Designing an antibody Fv against a bacterial NIPSNAP family protein

The target is a bacterial NIPSNAP family protein: MITCCIQYRIDPLQVAAFEEYATRWAPIIERCGGSLVGYYLPKEGATDFALALIDFESLASYEAYRARLAADPDARQNIADVSAAAAIRAESRSFLRRAN

The starting Fv, its heavy (HC) and light (LC) chains each numbered sequentially, is: VH: QVQLVQSGAEVKKPGASVKVSCKASGYTFTIGGMHWVRQAPGQGLEWMGRIDLEFDVIKYAPRLQDRVTMTRDTSTSTVYMELSSLRSEDTAVYYCARDEGLGFGTGKAMDYWGQGTTVTVSS VL: DVVMTQSPLSLPVTLGQPASISCKSSQSVDNFFGQTLLNWFQQRPGQSPRRLIYKASDRDSGVPDRFSGSGSGTDFTLKISRVEAEDVGVYYCMQEYDFPITFGQGTRLEIK

Modelled complex:
Amino acid sequence: MITCCIQYRIDPLQVAAFEEYATRWAPIIERCGGSLVGYYLPKEGATDFALALIDFESLASYEAYRARLAADPDARQNIADVSAAAAIRAESRSFLRRAN
Amino acid sequence: QVQLVQSGAEVKKPGASVKVSCKASGYTFTIGGMHWVRQAPGQGLEWMGRIDLEFDVIKYAPRLQDRVTMTRDTSTSTVYMELSSLRSEDTAVYYCARDEGLGFGTGKAMDYWGQGTTVTVSS
Amino acid sequence: DVVMTQSPLSLPVTLGQPASISCKSSQSVDNFFGQTLLNWFQQRPGQSPRRLIYKASDRDSGVPDRFSGSGSGTDFTLKISRVEAEDVGVYYCMQEYDFPITFGQGTRLEIK
């Protein structure tokens, strides 16, 4: 079991577009083989930080998931929409193991 | 072996367009992204943009976004960069460079580079 | 845009002596994981650039251990412990933290 941790730097003026992006991911991620822990949006403090956590059985499972995601029409549309809004300025990805 | 093989040198007149190709081999073409970087004679490196090969998401350098188009052809494992409304200051060597890793943002950009394509814009 | 500033721009070095190249960014290029998204490239005369260092300090495969990178936040250094003739060329730092991706101006390393 591993967790893909995605840290986003978002445009604070486009949080609504990012929230739409995050909301649409749940069913898409699940049918493509990821287990979504959650998307987390700014609440208090930094206005440009967001976080996603997605569980996978292994890095091999993640690679298969990426192939399914790339072929999914709703995933492609969600990515196109957030890109058109320029809501994401950067993202960083790291793979973690649970301590507990 | 990873290889990025670019199209040959081009000579163009001002106002024309140029389309440079970069053919990839030796790895899974649909993983990661491809950057385009140019270098004017005697000058440093200038990033032009990146195409994500999994999702076709493109980021262009703001200075060039009105004139540059990046595309890909998965069937031939080839990416293209087209620069329009050419000016003499667009004379440069144009490089493609790939990303290594499990996606953008892992700190491993531009691990392999093409051989470069010289574009000369002369009046 | 993140501005990358290198110094010196020209670096004459005696063979076998150490060399040090500085790169400074106009803002931090550390991500929220504490990874420093700063890469170093070498361009030998007449050749394409070659990545030497990624994430500020990680050497690429096949890069001699006389090359080392260090730094975090906004201040970075590339060191060559003993300069060899094959090290002649131009060295660039690059940040991939924020778009647009930006390079330093380059440092030309020459043998005295």

All structures and binding outcomes here are computed, not measured.

The first design makes the replacements HC G103->I/LC Y97->V. The glycine only grazes target R93, while the tyrosine rests against target R9. Compared with the start, this binder shows about the same predicted affinity, so neither replacement is kept. The pose shifts, HC I103 reaches target I79, and LC V97 has no lasting partner. The gains and losses may simply cancel.

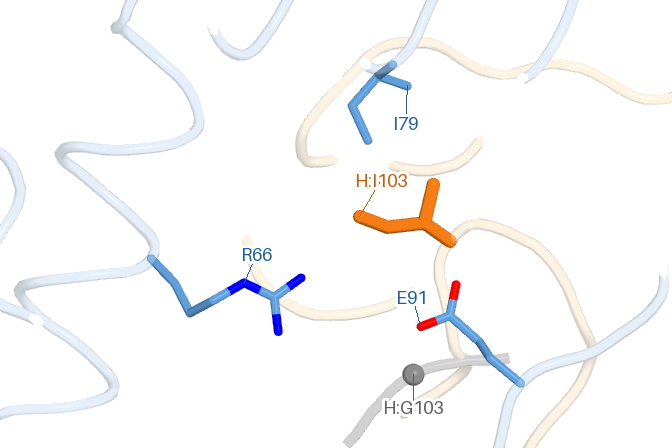
HC G103->I with target R66, I79 and E91, the old binder overlaid on the new pose (old side chain gray, new orange, target blue). Throughout, dashed lines are the polar contacts of just the one model drawn; the text counts only contacts that most of the models share.

Next comes HC L102->F/LC N31->D. The leucine lies against target L59, Y62, E63 and F95, and the asparagine hydrogen-bonds to target S92. Set against the start, the computed outcome is negative for binding. The variant has no reliable pose, so contacts cannot tell us whether the added bulk or the new charge is responsible.

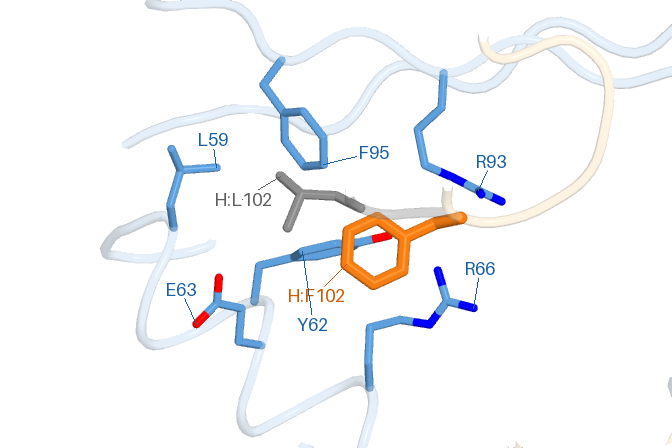
HC L102->F, overlaid on the earlier pose, with target L59, Y62, E63 and F95.

LC D98->G changes a CDR-L3 aspartate that forms a salt bridge with target R9. The prediction is worse binding than the start. No dependable pose emerges, but glycine has no side chain to offer the arginine and may also loosen the loop.

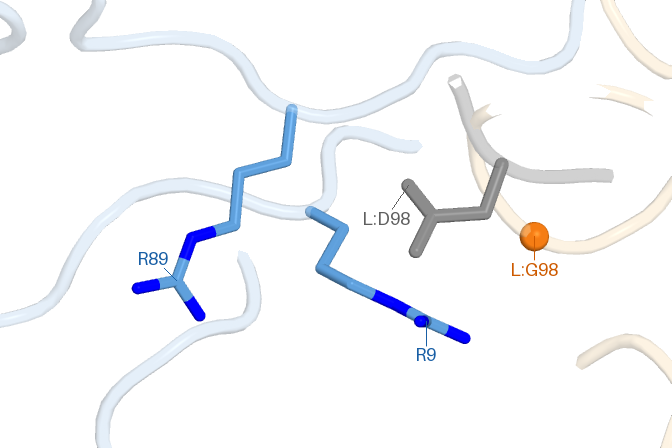
LC D98->G with target R9 and R89.

HC L102->Y/LC F32->Q alters the leucine beside target Y62 and F95, and a CDR-L1 ring that touches target Q7 and F49. This variant is predicted to bind less strongly than the start. Its placement is uncertain. Losing the ring's packing is one plausible cost, though the tyrosine could also contribute.

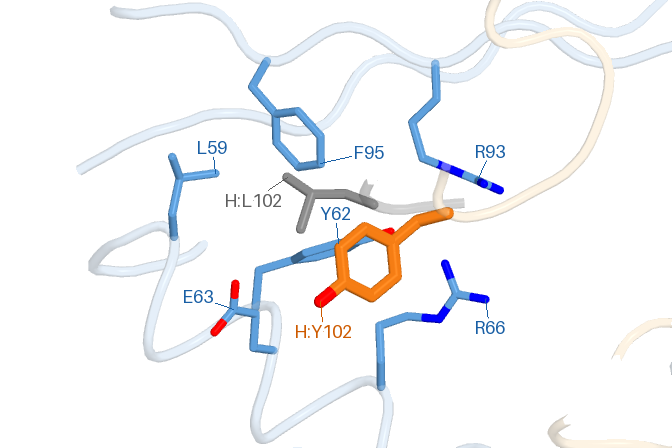
HC L102->Y, overlaid on the earlier pose, with target L59, Y62, E63 and F95.

LC D98->Y returns to the aspartate paired with target R9. Introducing it is expected to raise binding, and this becomes the best design so far. The tyrosine hydrogen-bonds to target R9 and lies against R9, R89 and A90, while HC D52 gains a salt bridge with target R66. Arginine offers a flat face and a hydrocarbon stem as well as a charge. Tyrosine probably uses that surface while keeping a polar bond, whereas aspartate offers mainly charge and glycine offers neither.

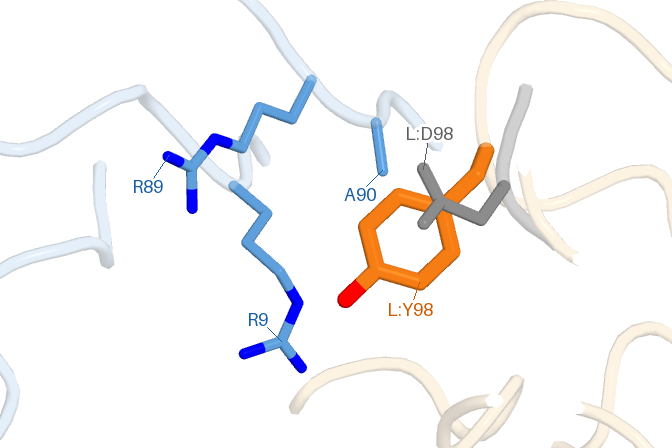
LC D98->Y with target R9, R89 and A90.

With LC Y98 carried forward, HC L102->F is tried alone. The leucine now touches target L59 and F95 and has a backbone hydrogen bond to Y62. Relative to the best design so far, modelled affinity is essentially unchanged, and leucine stays. The ring meets target Y62 and R66, but neighboring HC F104 and G105 lose their backbone bonds to target R93, which may offset any benefit.

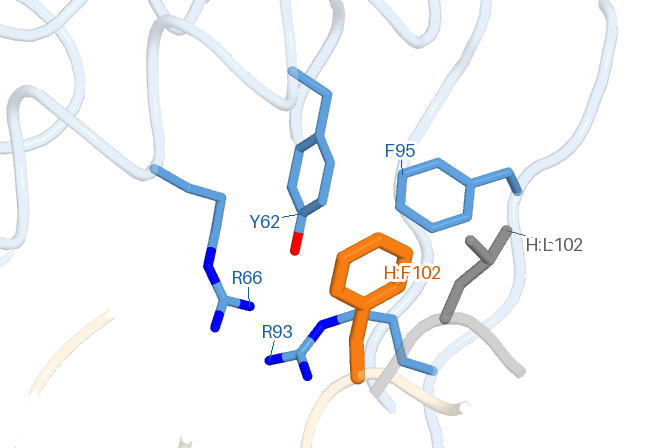
HC L102->F with target Y62, R66, R93 and F95, the old binder overlaid on the new pose.

HC E54->R/HC F104->I replaces a CDR-H2 glutamate salt-bridged to target R66 and a CDR-H3 residue with a backbone bond to target R93. The computed effect on binding is negative. There is no trustworthy pose to inspect. Placing a positive charge beside target R66 is a likely penalty, although it cannot be separated from the isoleucine's effect.

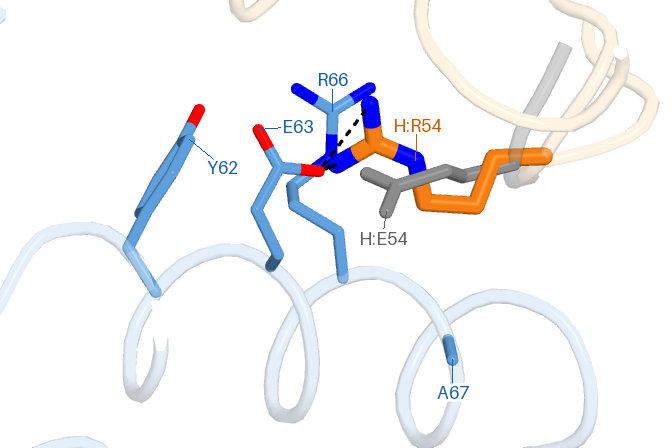
HC E54->R with target Y62, E63, R66 and A67.

In HC T106->G/LC Y98->D, the outgoing threonine leans on target R93, and the tyrosine covers target R9, R89 and A90. The prediction comes out worse than the best design so far, without a settled pose. This agrees with the earlier preference for tyrosine over aspartate, and leaves the glycine's share unknown.

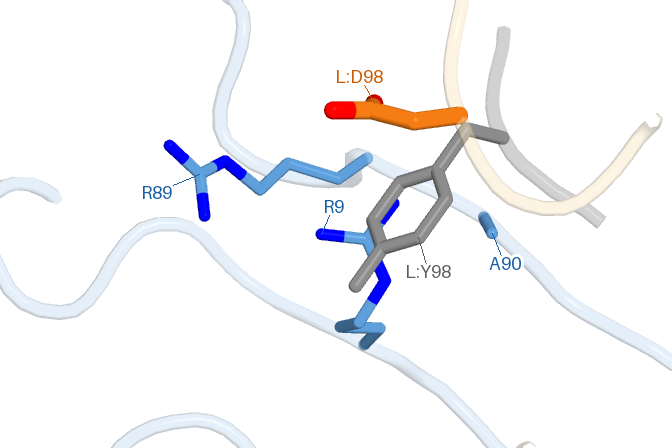
LC Y98->D with target R9, R89 and A90.

HC I31->N/HC F55->Y changes residues facing the target's helices. The isoleucine touches target E63, and the phenylalanine lies along target R66, L69 and A70. Weaker binding is predicted for this variant, and its pose is unreliable. Both replacements add polar groups, which can be costly to bury without hydrogen-bond partners.

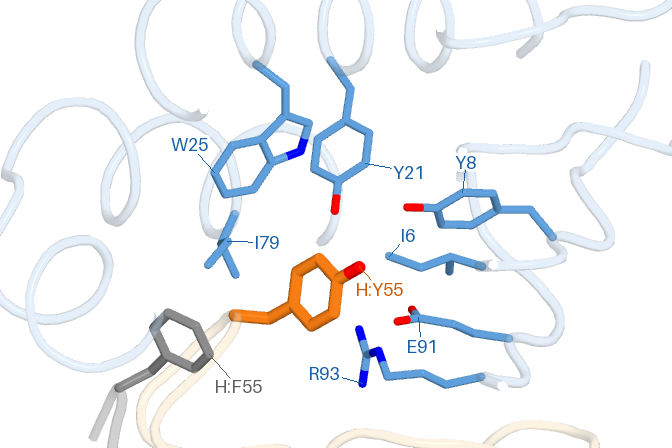
HC F55->Y, overlaid on the earlier pose, with target residues including Y8, Y21, W25 and I79.

HC I58->P/HC L102->W changes a CDR-H2 residue with no persistent target contact, along with the leucine beside target L59, Y62 and F95. Introducing the pair raises predicted binding, and both are carried forward. The tryptophan spans target Y62, E63, R66 and F95 and makes a backbone hydrogen bond to R93. Its broad indole may fill this site more fully than leucine or phenylalanine. The proline makes no steady contact, but it could help by stiffening its loop, so the credit cannot be assigned.

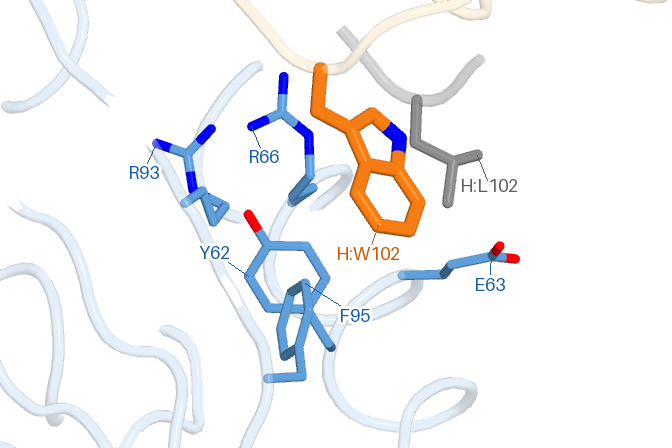
HC L102->W with target Y62, E63, R66, R93 and F95, the old binder overlaid on the new pose.

The next design is LC F33->W/LC Y97->R. The phenylalanine sits across the target's strands at C5, Q7 and S92 to S94, while the tyrosine hydrogen-bonds to target R9 and touches A90. Compared with the best design so far, this binder shows a large loss of predicted affinity and cannot be placed with confidence. Tryptophan may be too bulky against the strands, and arginine may repel target R9.

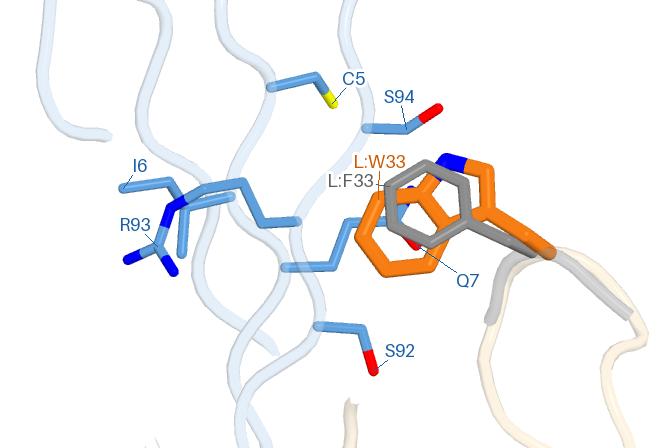
LC F33->W, overlaid on the earlier pose, with target C5, Q7, S92, R93 and S94.

LC N31->K/LC F32->Q replaces the asparagine bonded to target S92 and the ring lying against target Q7, R9 and F49. The computed outcome is strongly negative for binding, with no clear pose. Glutamine has now appeared here in two losing designs, though never alone. Lost aromatic packing and a positive lysine near an arginine-rich surface are both plausible causes.

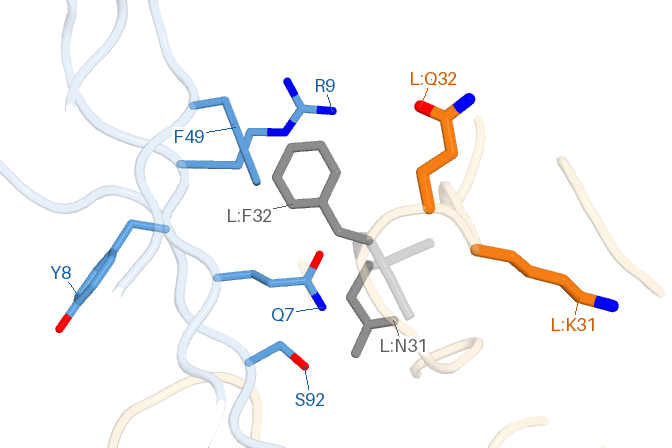
LC N31->K/LC F32->Q with target Q7, Y8, R9, F49 and S92.

HC F104->M/LC L37->F involves a ring that just brushes target E91 and a CDR-L1 leucine with no regular target partner. The prediction is better binding, making this the best design so far. LC F37 reaches target S92, HC M104 and G105 form backbone hydrogen bonds with target R93, and LC D30 gains one with target R9. The ring's longer reach, a better-seated CDR-H3, or both may explain the gain.

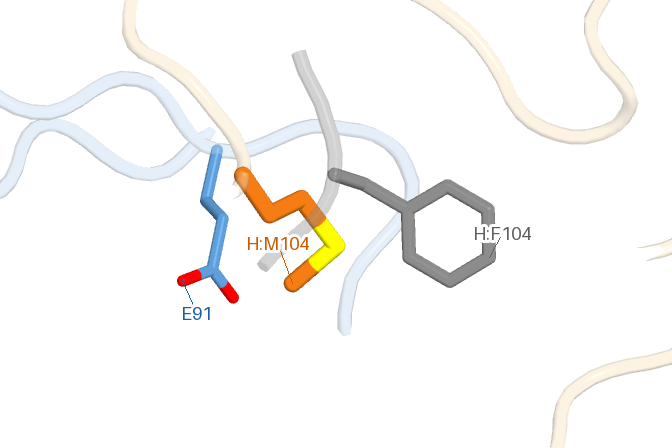
HC F104->M with target E91.

HC M104->F/HC T106->S changes the methionine with its backbone bond to target R93, and a threonine that now only skims that arginine. This variant is predicted to bind more strongly and is carried forward. HC F104 merely grazes target E91, and HC S106 has no stable contact, so local contacts do not explain the result. The effect may be indirect: HC W102 regains target R66 and R93, and LC F99 forms a backbone-to-backbone bond with target R89. The methionine is evidently dispensable in this setting.

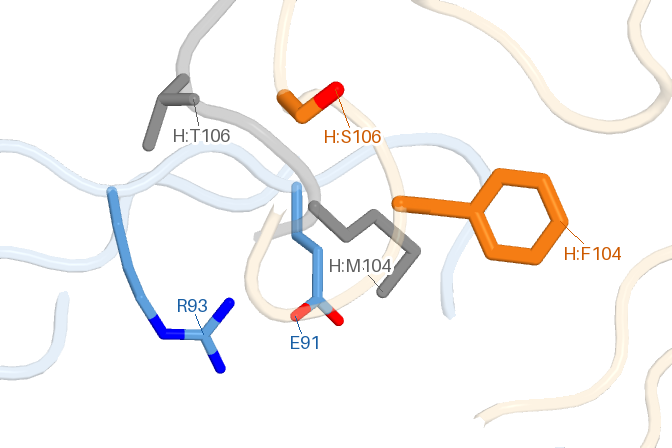
HC M104->F/HC T106->S with target E91 and R93.

HC E54->M/LC N31->D exchanges the glutamate paired with target R66 and the asparagine bonded to target S92. Introducing these is expected to lower binding. LC D31 keeps the hydrogen bond, while HC M54 lies against target R66 and A70 but cannot form a salt bridge. That loss is the likelier cause and fits the earlier result with HC R54, though LC D31 has also appeared in a losing pair before.

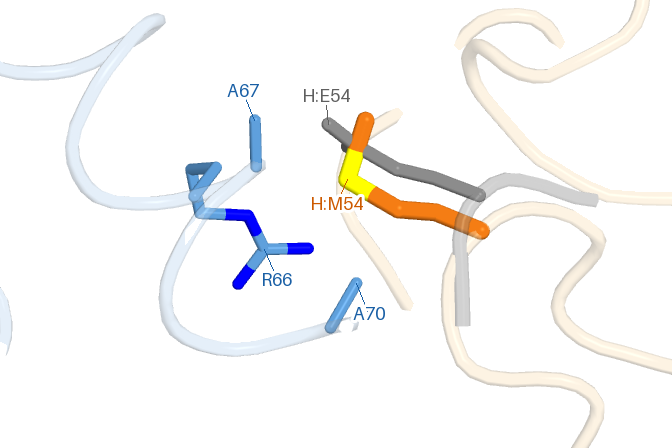
HC E54->M with target R66, A67 and A70.

HC D52->Y/LC Y97->W replaces the other acid paired with target R66, and a tyrosine hydrogen-bonded to target R9. Against the best design so far, modelled affinity falls sharply. HC Y52 finds no steady partner, and LC W97 leaves target R9 to lie along A90, E91 and S92. HC W102 also loses target R66 and its bond to R93. The larger rings apparently cannot make up for the specific polar bonds removed.

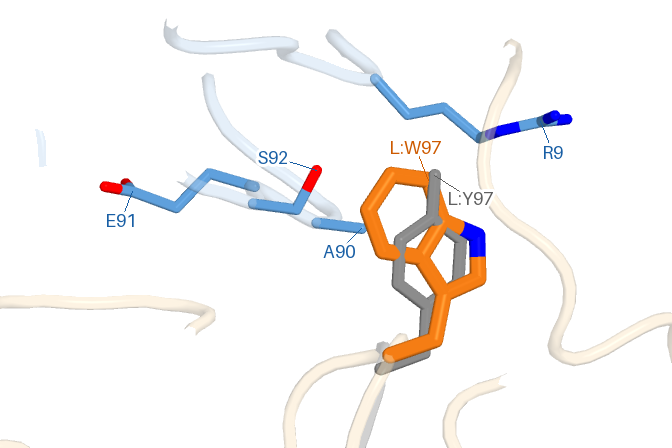
LC Y97->W with target R9, A90, E91 and S92.

HC F104->Y/LC Y98->D alters the ring grazing target E91 and the tyrosine against target R9, R89 and A90. The computed result is far worse binding. HC Y104 remains marginal. LC D98 forms salt bridges with target R9 and R89, yet the tyrosine's packing is gone, and LC D30 and Y97 lose their hydrogen bonds to R9. Together with the earlier single replacement, this suggests that charge pairing here is worth less than a well-seated tyrosine.

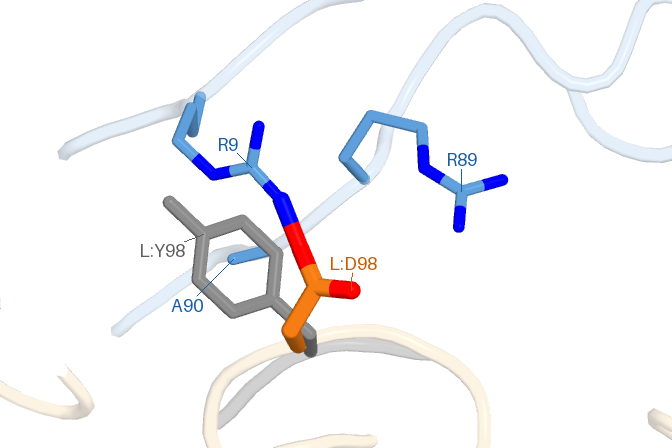
LC Y98->D with target R9, R89 and A90.

The overall best design carries HC I58->P/HC L102->W/HC T106->S/LC L37->F/LC D98->Y and is predicted to bind far better than the start, with a confidently modelled interface. Its sequence is: VH: QVQLVQSGAEVKKPGASVKVSCKASGYTFTIGGMHWVRQAPGQGLEWMGRIDLEFDVPKYAPRLQDRVTMTRDTSTSTVYMELSSLRSEDTAVYYCARDEGWGFGSGKAMDYWGQGTTVTVSS VL: DVVMTQSPLSLPVTLGQPASISCKSSQSVDNFFGQTFLNWFQQRPGQSPRRLIYKASDRDSGVPDRFSGSGSGTDFTLKISRVEAEDVGVYYCMQEYYFPITFGQGTRLEIK

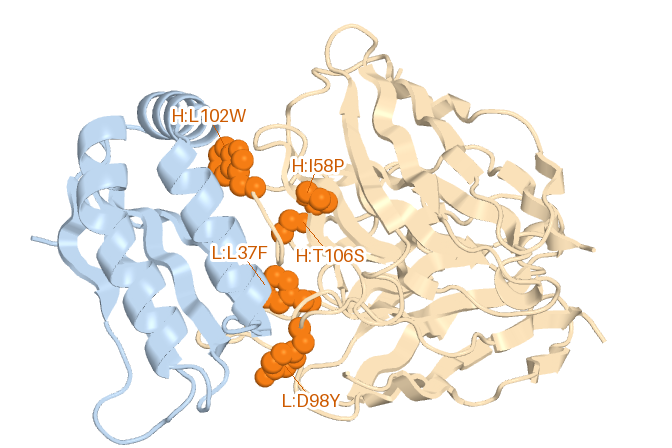
The final complex, with the target pale blue, the binder pale orange and side chains that differ from the start as orange spheres.

Along the target's strands, the predictions favor aromatic side chains supported by hydrogen bonds. Tyrosines at LC 97 and 98 engage target R9 and A90, with LC Y98 the only gain isolated by a single replacement. Phenylalanines at LC 32 and 33 cover the area around target Q7, while LC N31 and F37 meet target S92.

Along the helices, they favor the acids HC D52 and E54 beside target R66, a nonpolar ring at HC 55 against target L69, A70 and I79, and tryptophan at HC 102 reaching from target Y62 to F95. Mostly on the evidence of paired replacements, they argue against removing those acids, adding positive charge near target R9 or R66, making LC 32 polar, or enlarging LC 33 or 97 to tryptophan. The target's arginines appear to want different partners: carboxylates for R66, and tyrosines for R9.